Side-chain swaps in a minibinder against bacterial ribosomal protein uL13

The target is the large ribosomal subunit protein uL13: MNSKLVQPSYTAKKEDIKREWFLIDAKDYTLGRLASRIAKILQGKHKPTYTPYIDSGDFVVVVNAEKIKLSKDKKENKIYRRYSGYPGGLKEISFEQMQSKHPERIIQLAVKGMMPKTILAKHMMKKLKVYVGPDHPHQAQNPKEIKIENI

The starting binder is a helical miniprotein of 93 residues: DEEEELYERIEKVHDAFIKILFERYGKYIDDEIYNWIYSILKNGFVNYNELLAKMLMILFKLEERGVDADELFSAFGKMLTLIEKYEEIEEEQ

Predicted structure:
């Protein structure tokens, strides 16, 4: 009974110190949607105790990084050619080429682009762990699997 | 309408990305980066996957060279956000 008299909502230090580990499967998510939710977690913005000058964020483990989608839209959009007269024959670049070469870096760079440009945010990025395939080396932390729709 | 507003914002972010790249990071533009920019300008924006992929390739190359291009990373993050909003509008319809 008395063991539950720990100071609750006004003792921010205990709530700010608690860090969790989350596991997210990148399969079939779009990059922008996944990266925005990860950035929210890394900053601690998913917590009611969020404070901008304190790193209250959590660790995020991402698996199946190679299965991330860049976007849903495969069709030509309304943006059209604005410039002609280029020499022909330039090599085309595709997302498949990038994904085969640096799949984990794609997610890391997208999250970095959504983080504030502060030294604190650069340290928050260290809590992001991104892996190719279904396995990761953080079993000891027992990361909790979540879906980004719930964030 | 809202969809046309998003297209205009996407176009402006892309134009800003290219402008900043040439004006602030022009000394890091080699033949490979130039060809990627040339491909974007020649073909326009045929789809969002291609636009995002080409922006990512440029950022990746700059990072491999140790270039800290915060403005370009921020423009890419904004582009991802705008495309997400566009896709949400399509889902509502």

The site on the target is a hydrophobic, largely helical surface that includes Leu31, Phe95, Met98, Ile106, Leu109, Ala110 and Met114. It is bordered by the basic Arg33, Arg105 and Lys112, and by a loop running through Leu70, Ser71, Lys72 and Asp73. The binder lays its third and fourth helices across this surface. All structures and binding outcomes here are computational predictions, and none has been measured.

Mutant 1. Swapping leucine 41 to isoleucine leaves predicted affinity essentially unchanged. In the binder's second helix, the leucine has no consistent contact with the target, and the isoleucine only grazes target Tyr83. An unfavorable approach between binder Glu50 and target Glu92 disappears, with no evident benefit. The starting design remains the current lead.

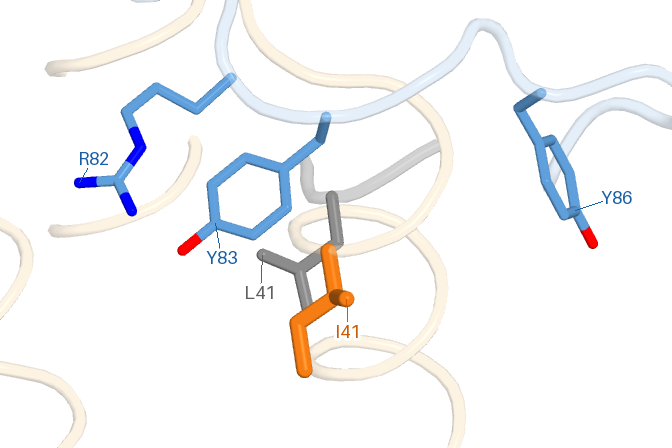
Leucine 41 to isoleucine near target Arg82, Tyr83 and Tyr86, with the old side chain gray, the new one orange and target residues blue. Only one of the repeated predictions is pictured each time, with dashes for its possible hydrogen bonds; the text follows the consensus of the predictions, so the two can differ.

Mutant 2. Changing glycine 77 to phenylalanine is expected to reduce affinity. The glycine, in the fourth helix, lightly brushes target Gly113 and Met114. The mutant cannot be placed on the target with confidence, so the explanation is tentative, but there is probably no room for a ring where these helices approach. The glycine stays.

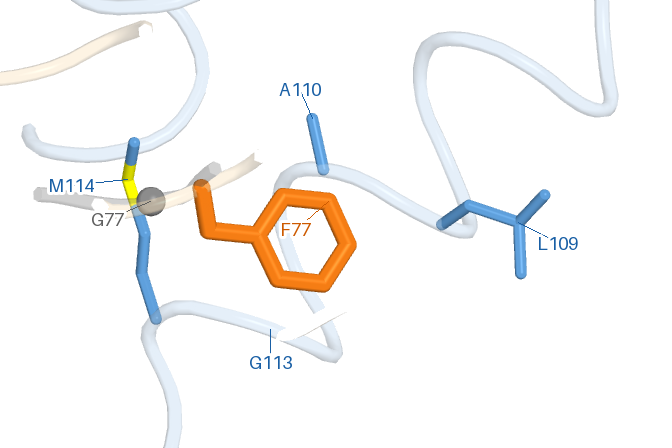
Glycine 77 to phenylalanine, with target Leu109, Ala110, Gly113 and Met114.

Mutant 3. With tyrosine 86 changed to phenylalanine, predicted affinity holds about level. This fourth-helix tyrosine has no regular partner on the target, whereas the phenylalanine rests against target Lys78, and binder Leu56 picks up target Ile106. The added packing seems to count for little, and the swap is not kept.

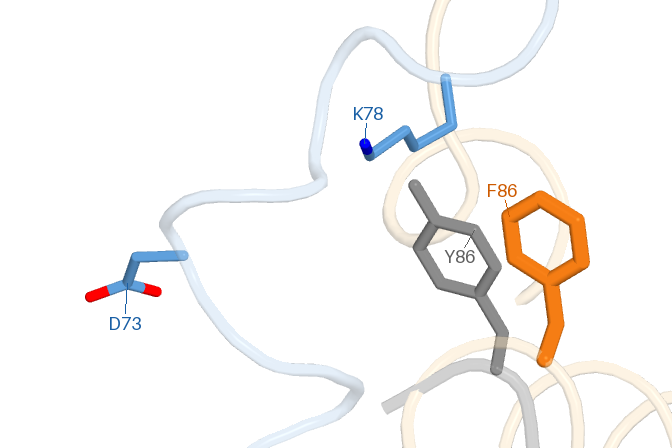
Tyrosine 86 to phenylalanine, with target Asp73 and Lys78.

Mutant 4. On swapping asparagine 49 to serine, predicted affinity increases. Near the start of the third helix, the asparagine hydrogen-bonds to the side chain and backbone of target Ser71. The serine bonds to both Ser71 and Asp73 of the target, using its own backbone as well as its hydroxyl. The shorter polar side chain probably lets the helix settle closer to the loop. Binder Asn47, Phe60 and Glu91 also gain packing against target Asp73, Ile106 and Lys74, respectively. This becomes the current lead.

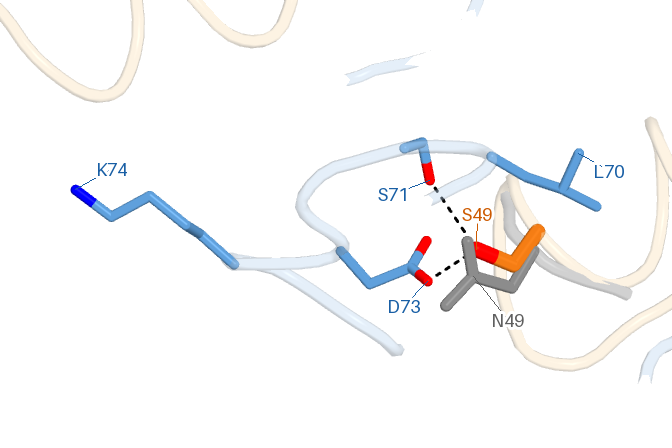
Asparagine 49 to serine, with target Leu70, Ser71, Asp73 and Lys74.

Mutant 5. Next door, changing tyrosine 48 to valine decreases predicted affinity. The tyrosine lies against target Ile79, and its backbone hydrogen-bonds to target Asp73. Valine keeps the packing but loses that bond, and the backbone bond from binder Ser49 to target Ser71 goes too. Binder Phe45 and Asn47 also lose packing, although binder Glu90 reaches target Asn77. A β-branched residue may distort the start of the helix just where it meets the loop. The tyrosine is retained.

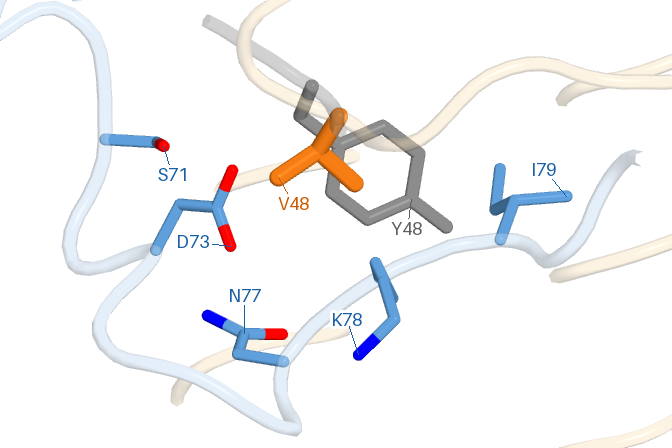
Tyrosine 48 to valine, with target Ser71, Asp73, Lys78 and Ile79.

Mutant 6. Swapping tyrosine 7 to arginine is expected to enhance affinity. From the first helix, the tyrosine packs against target Ile79 and hydrogen-bonds to its backbone, while the arginine finds no lasting partner. The binder moves on the target, and its Phe45, Tyr48 and Glu91 lose packing against target Tyr80, Ile79 and Lys74, respectively. These losses do not explain the gain. The arginine joins Ser49 in the current lead.

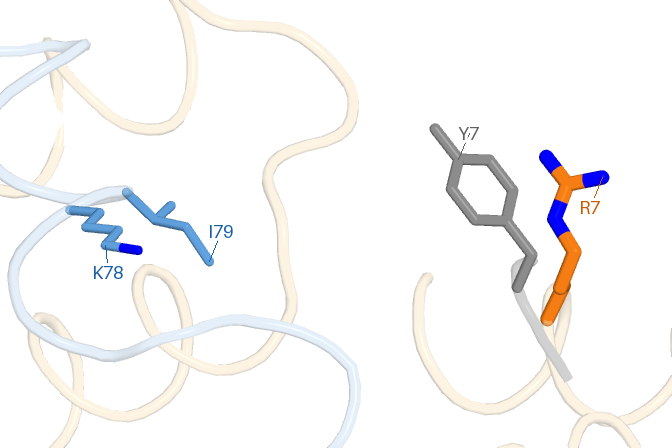
Tyrosine 7 to arginine, with target Lys78 and Ile79.

Mutant 7. Predicted affinity decreases when serine 49 is changed to glycine. In the current lead, the serine touches target Leu70 and hydrogen-bonds to the side chain and backbone of target Ser71. Glycine offers only a backbone bond to Ser71. A repulsive contact between binder Glu87 and target Asp73 also disappears, but apparently does not compensate. Small size alone seems insufficient, and the serine stays.

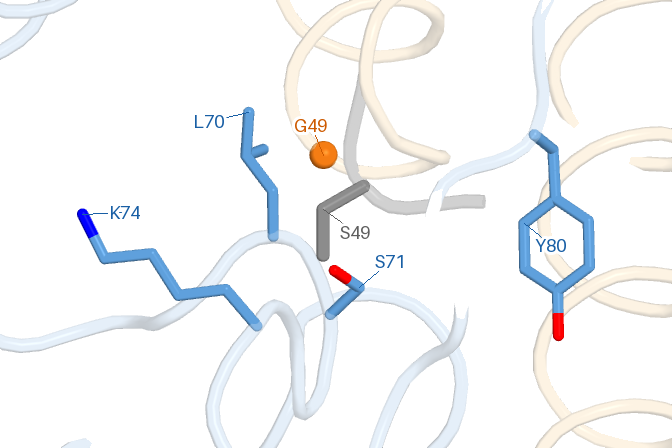
Serine 49 to glycine, with target Leu70, Ser71, Lys74 and Tyr80.

Mutant 8. Changing glutamate 63 to arginine is expected to reduce affinity. This third-helix glutamate forms salt bridges with target Arg105 and Lys112. The arginine touches target Leu109 but brings its positive charge up against Arg105. The binder shifts, and its Ser49 and Asp70 lose contact with target Leu70 and Lys117, respectively. Trading attraction for repulsion is the likely cause, and the swap is dropped.

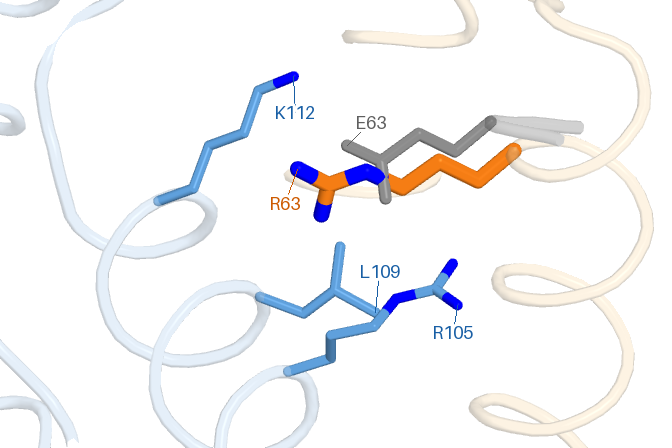
Glutamate 63 to arginine, with target Arg105, Leu109 and Lys112.

Mutant 9. With leucine 80 swapped to lysine, predicted affinity decreases sharply. The leucine projects from the fourth helix into a nonpolar patch formed by target Leu31, Gly32, Ala110 and Met114. No reliable binding arrangement emerges for the lysine mutant, so its contacts are unknown, but burying a charge here would presumably be costly. The current lead keeps its leucine.

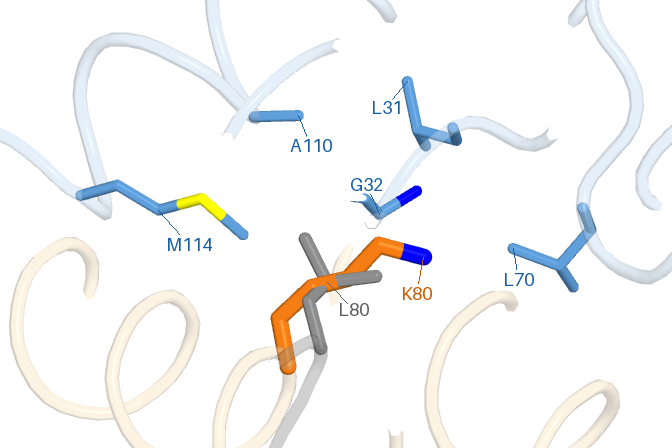
Leucine 80 to lysine, with target Leu31, Gly32, Ala110 and Met114.

Mutant 10. Swapping serine 49 to leucine is expected to reduce affinity greatly. Leucine preserves the packing against target Leu70 but has none of the serine's hydrogen bonds to target Ser71, and the binder is displaced. Taken with asparagine and glycine, this suggests that the position needs a side chain both small and able to hydrogen-bond. Serine is retained.

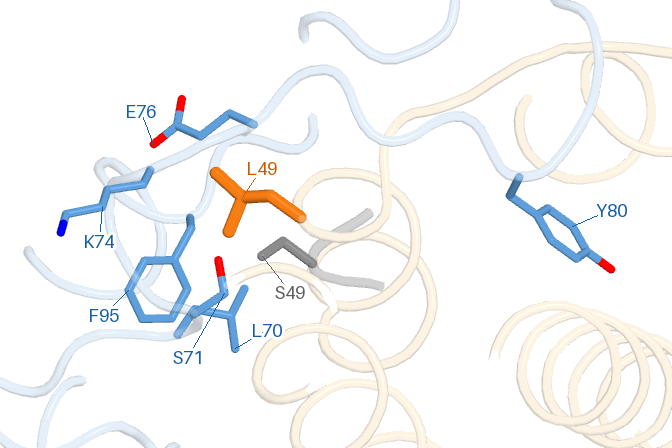
Serine 49 to leucine, with target Leu70, Ser71, Tyr80 and Phe95.

Mutant 11. Changing glutamate 87 to asparagine decreases predicted affinity. From the fourth helix, the glutamate lies along target Ser71 and Lys72, hydrogen-bonding to Ser71 and the Lys72 backbone despite the nearby negative charge of target Asp73. Asparagine removes that repulsion but keeps only the Ser71 bond. The binder repositions, and its Ser49 loses the packing on target Leu70 and the bond to the Ser71 side chain. The glutamate's reach seems worth the charge penalty, and it stays.

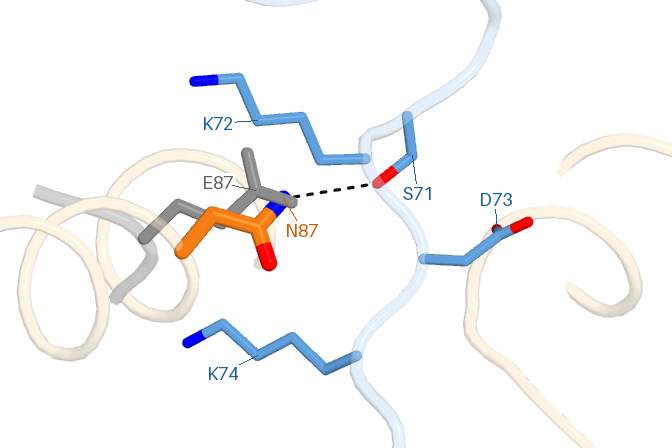
Glutamate 87 to asparagine, with target Ser71, Lys72 and Asp73.

Mutant 12. For leucine 56 to glutamine, predicted affinity decreases. The leucine, midway along the third helix, sits against target Met98 and Ile106. Glutamine keeps both contacts and adds a hydrogen bond to the Ile106 backbone, while binder Ser49 loses touch with target Leu70. The new bond probably cannot repay the cost of stripping water from an amide in such hydrophobic surroundings. The swap is set aside.

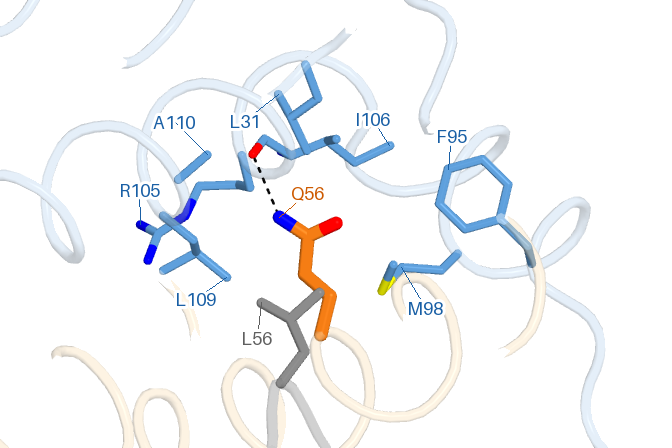
Leucine 56 to glutamine, with target Phe95, Met98, Ile106 and Leu109.

Mutant 13. Swapping glutamate 64 to aspartate increases predicted affinity. In the third helix, the glutamate makes no sustained contact, but the aspartate forms a salt bridge with target Arg105. Since the charge is the same, the gain probably comes from geometry, with the shorter side chain holding its carboxylate in a better place. The aspartate is carried into the current lead.

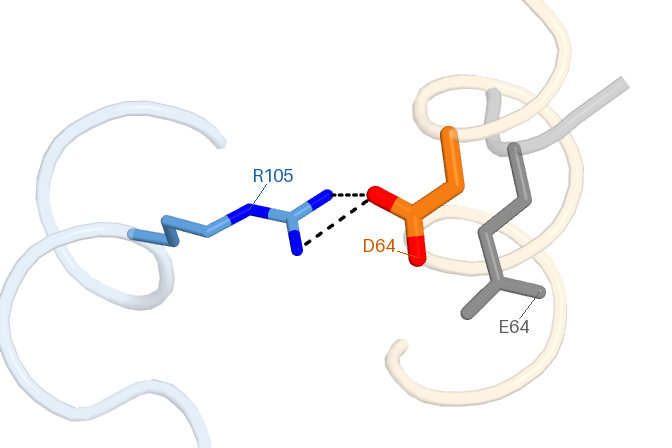
Glutamate 64 to aspartate, with target Arg105.

Mutant 14. Changing leucine 56 to phenylalanine is expected to reduce affinity severely. The leucine now contacts target Met98, Ile106 and Leu109. The ring keeps Ile106 and Leu109 but exchanges Met98 for target Phe95, while binder Glu32 and Met57 gain packing against target Lys91 and Phe95, respectively. The contacts alone do not account for so large a drop. Together with the glutamine result, it suggests that leucine's shape matters as well as its hydrophobicity. Leucine remains.

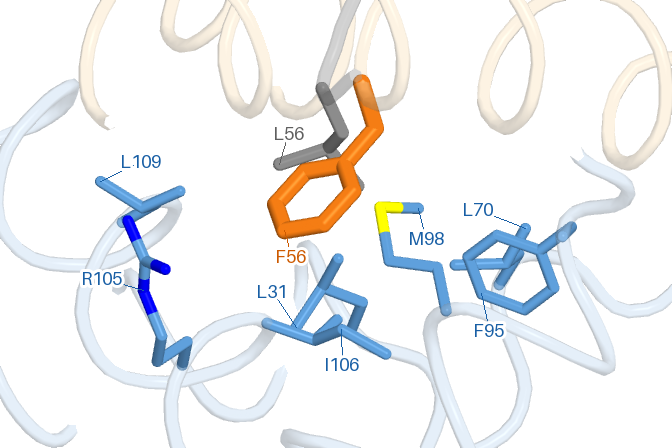
Leucine 56 to phenylalanine, with target Phe95, Met98, Ile106 and Leu109.

Mutant 15. When phenylalanine 73 is swapped to isoleucine, predicted affinity increases. Both side chains pack from the fourth helix against target Leu109 and Lys112, and elsewhere binder Val46 gains contact with target Tyr80. The smaller residue may let the helix seat more comfortably, although the unchanged local partners leave this uncertain. The swap is kept.

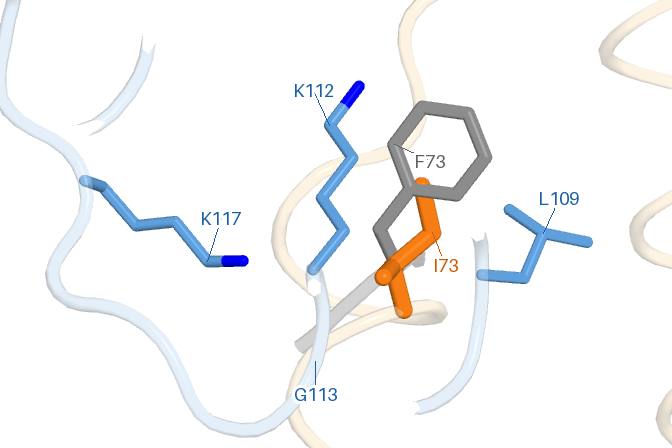
Phenylalanine 73 to isoleucine, with target Leu109, Lys112 and Gly113.

The best design overall combines tyrosine 7 to arginine, asparagine 49 to serine, glutamate 64 to aspartate and phenylalanine 73 to isoleucine. Its interface is modelled with confidence, and its predicted affinity is far above that of the starting binder.

Its sequence is: DEEEELRERIEKVHDAFIKILFERYGKYIDDEIYNWIYSILKNGFVNYSELLAKMLMILFKLEDRGVDADELISAFGKMLTLIEKYEEIEEEQ

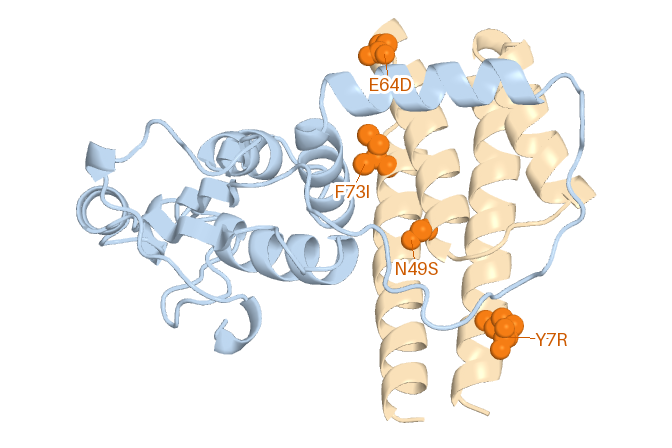
The final complex, with the target pale blue, the binder pale orange and the side chains that differ from the start shown as orange spheres.

Against this target, the predictions favor a closely fitted hydrophobic center. Binder Leu56 and Ile73 cover the helix bearing target Ile106 and Leu109, Leu80 fills the patch around target Leu31 and Met114, and glycine at binder position 77 appears to leave room for close approach. Binder Leu52, Ala53, Phe60 and Phe76 complete this surface, though they are not varied here.

At the edges, the predictions favor acidic residues at binder positions 63 and 64, facing target Arg105. The target loop from Ser71 to Asp73 is best met by the binder's small, polar Ser49, its neighbor Tyr48 and the long Glu87. Arginine is preferred to tyrosine at binder position 7, for reasons that remain unclear. On the binder, they argue against charge or polarity at the central leucines, aromatic bulk at 56 or 77, a positive charge at 63, and swaps at 48, 49 or 87 that give up hydrogen bonds to the loop.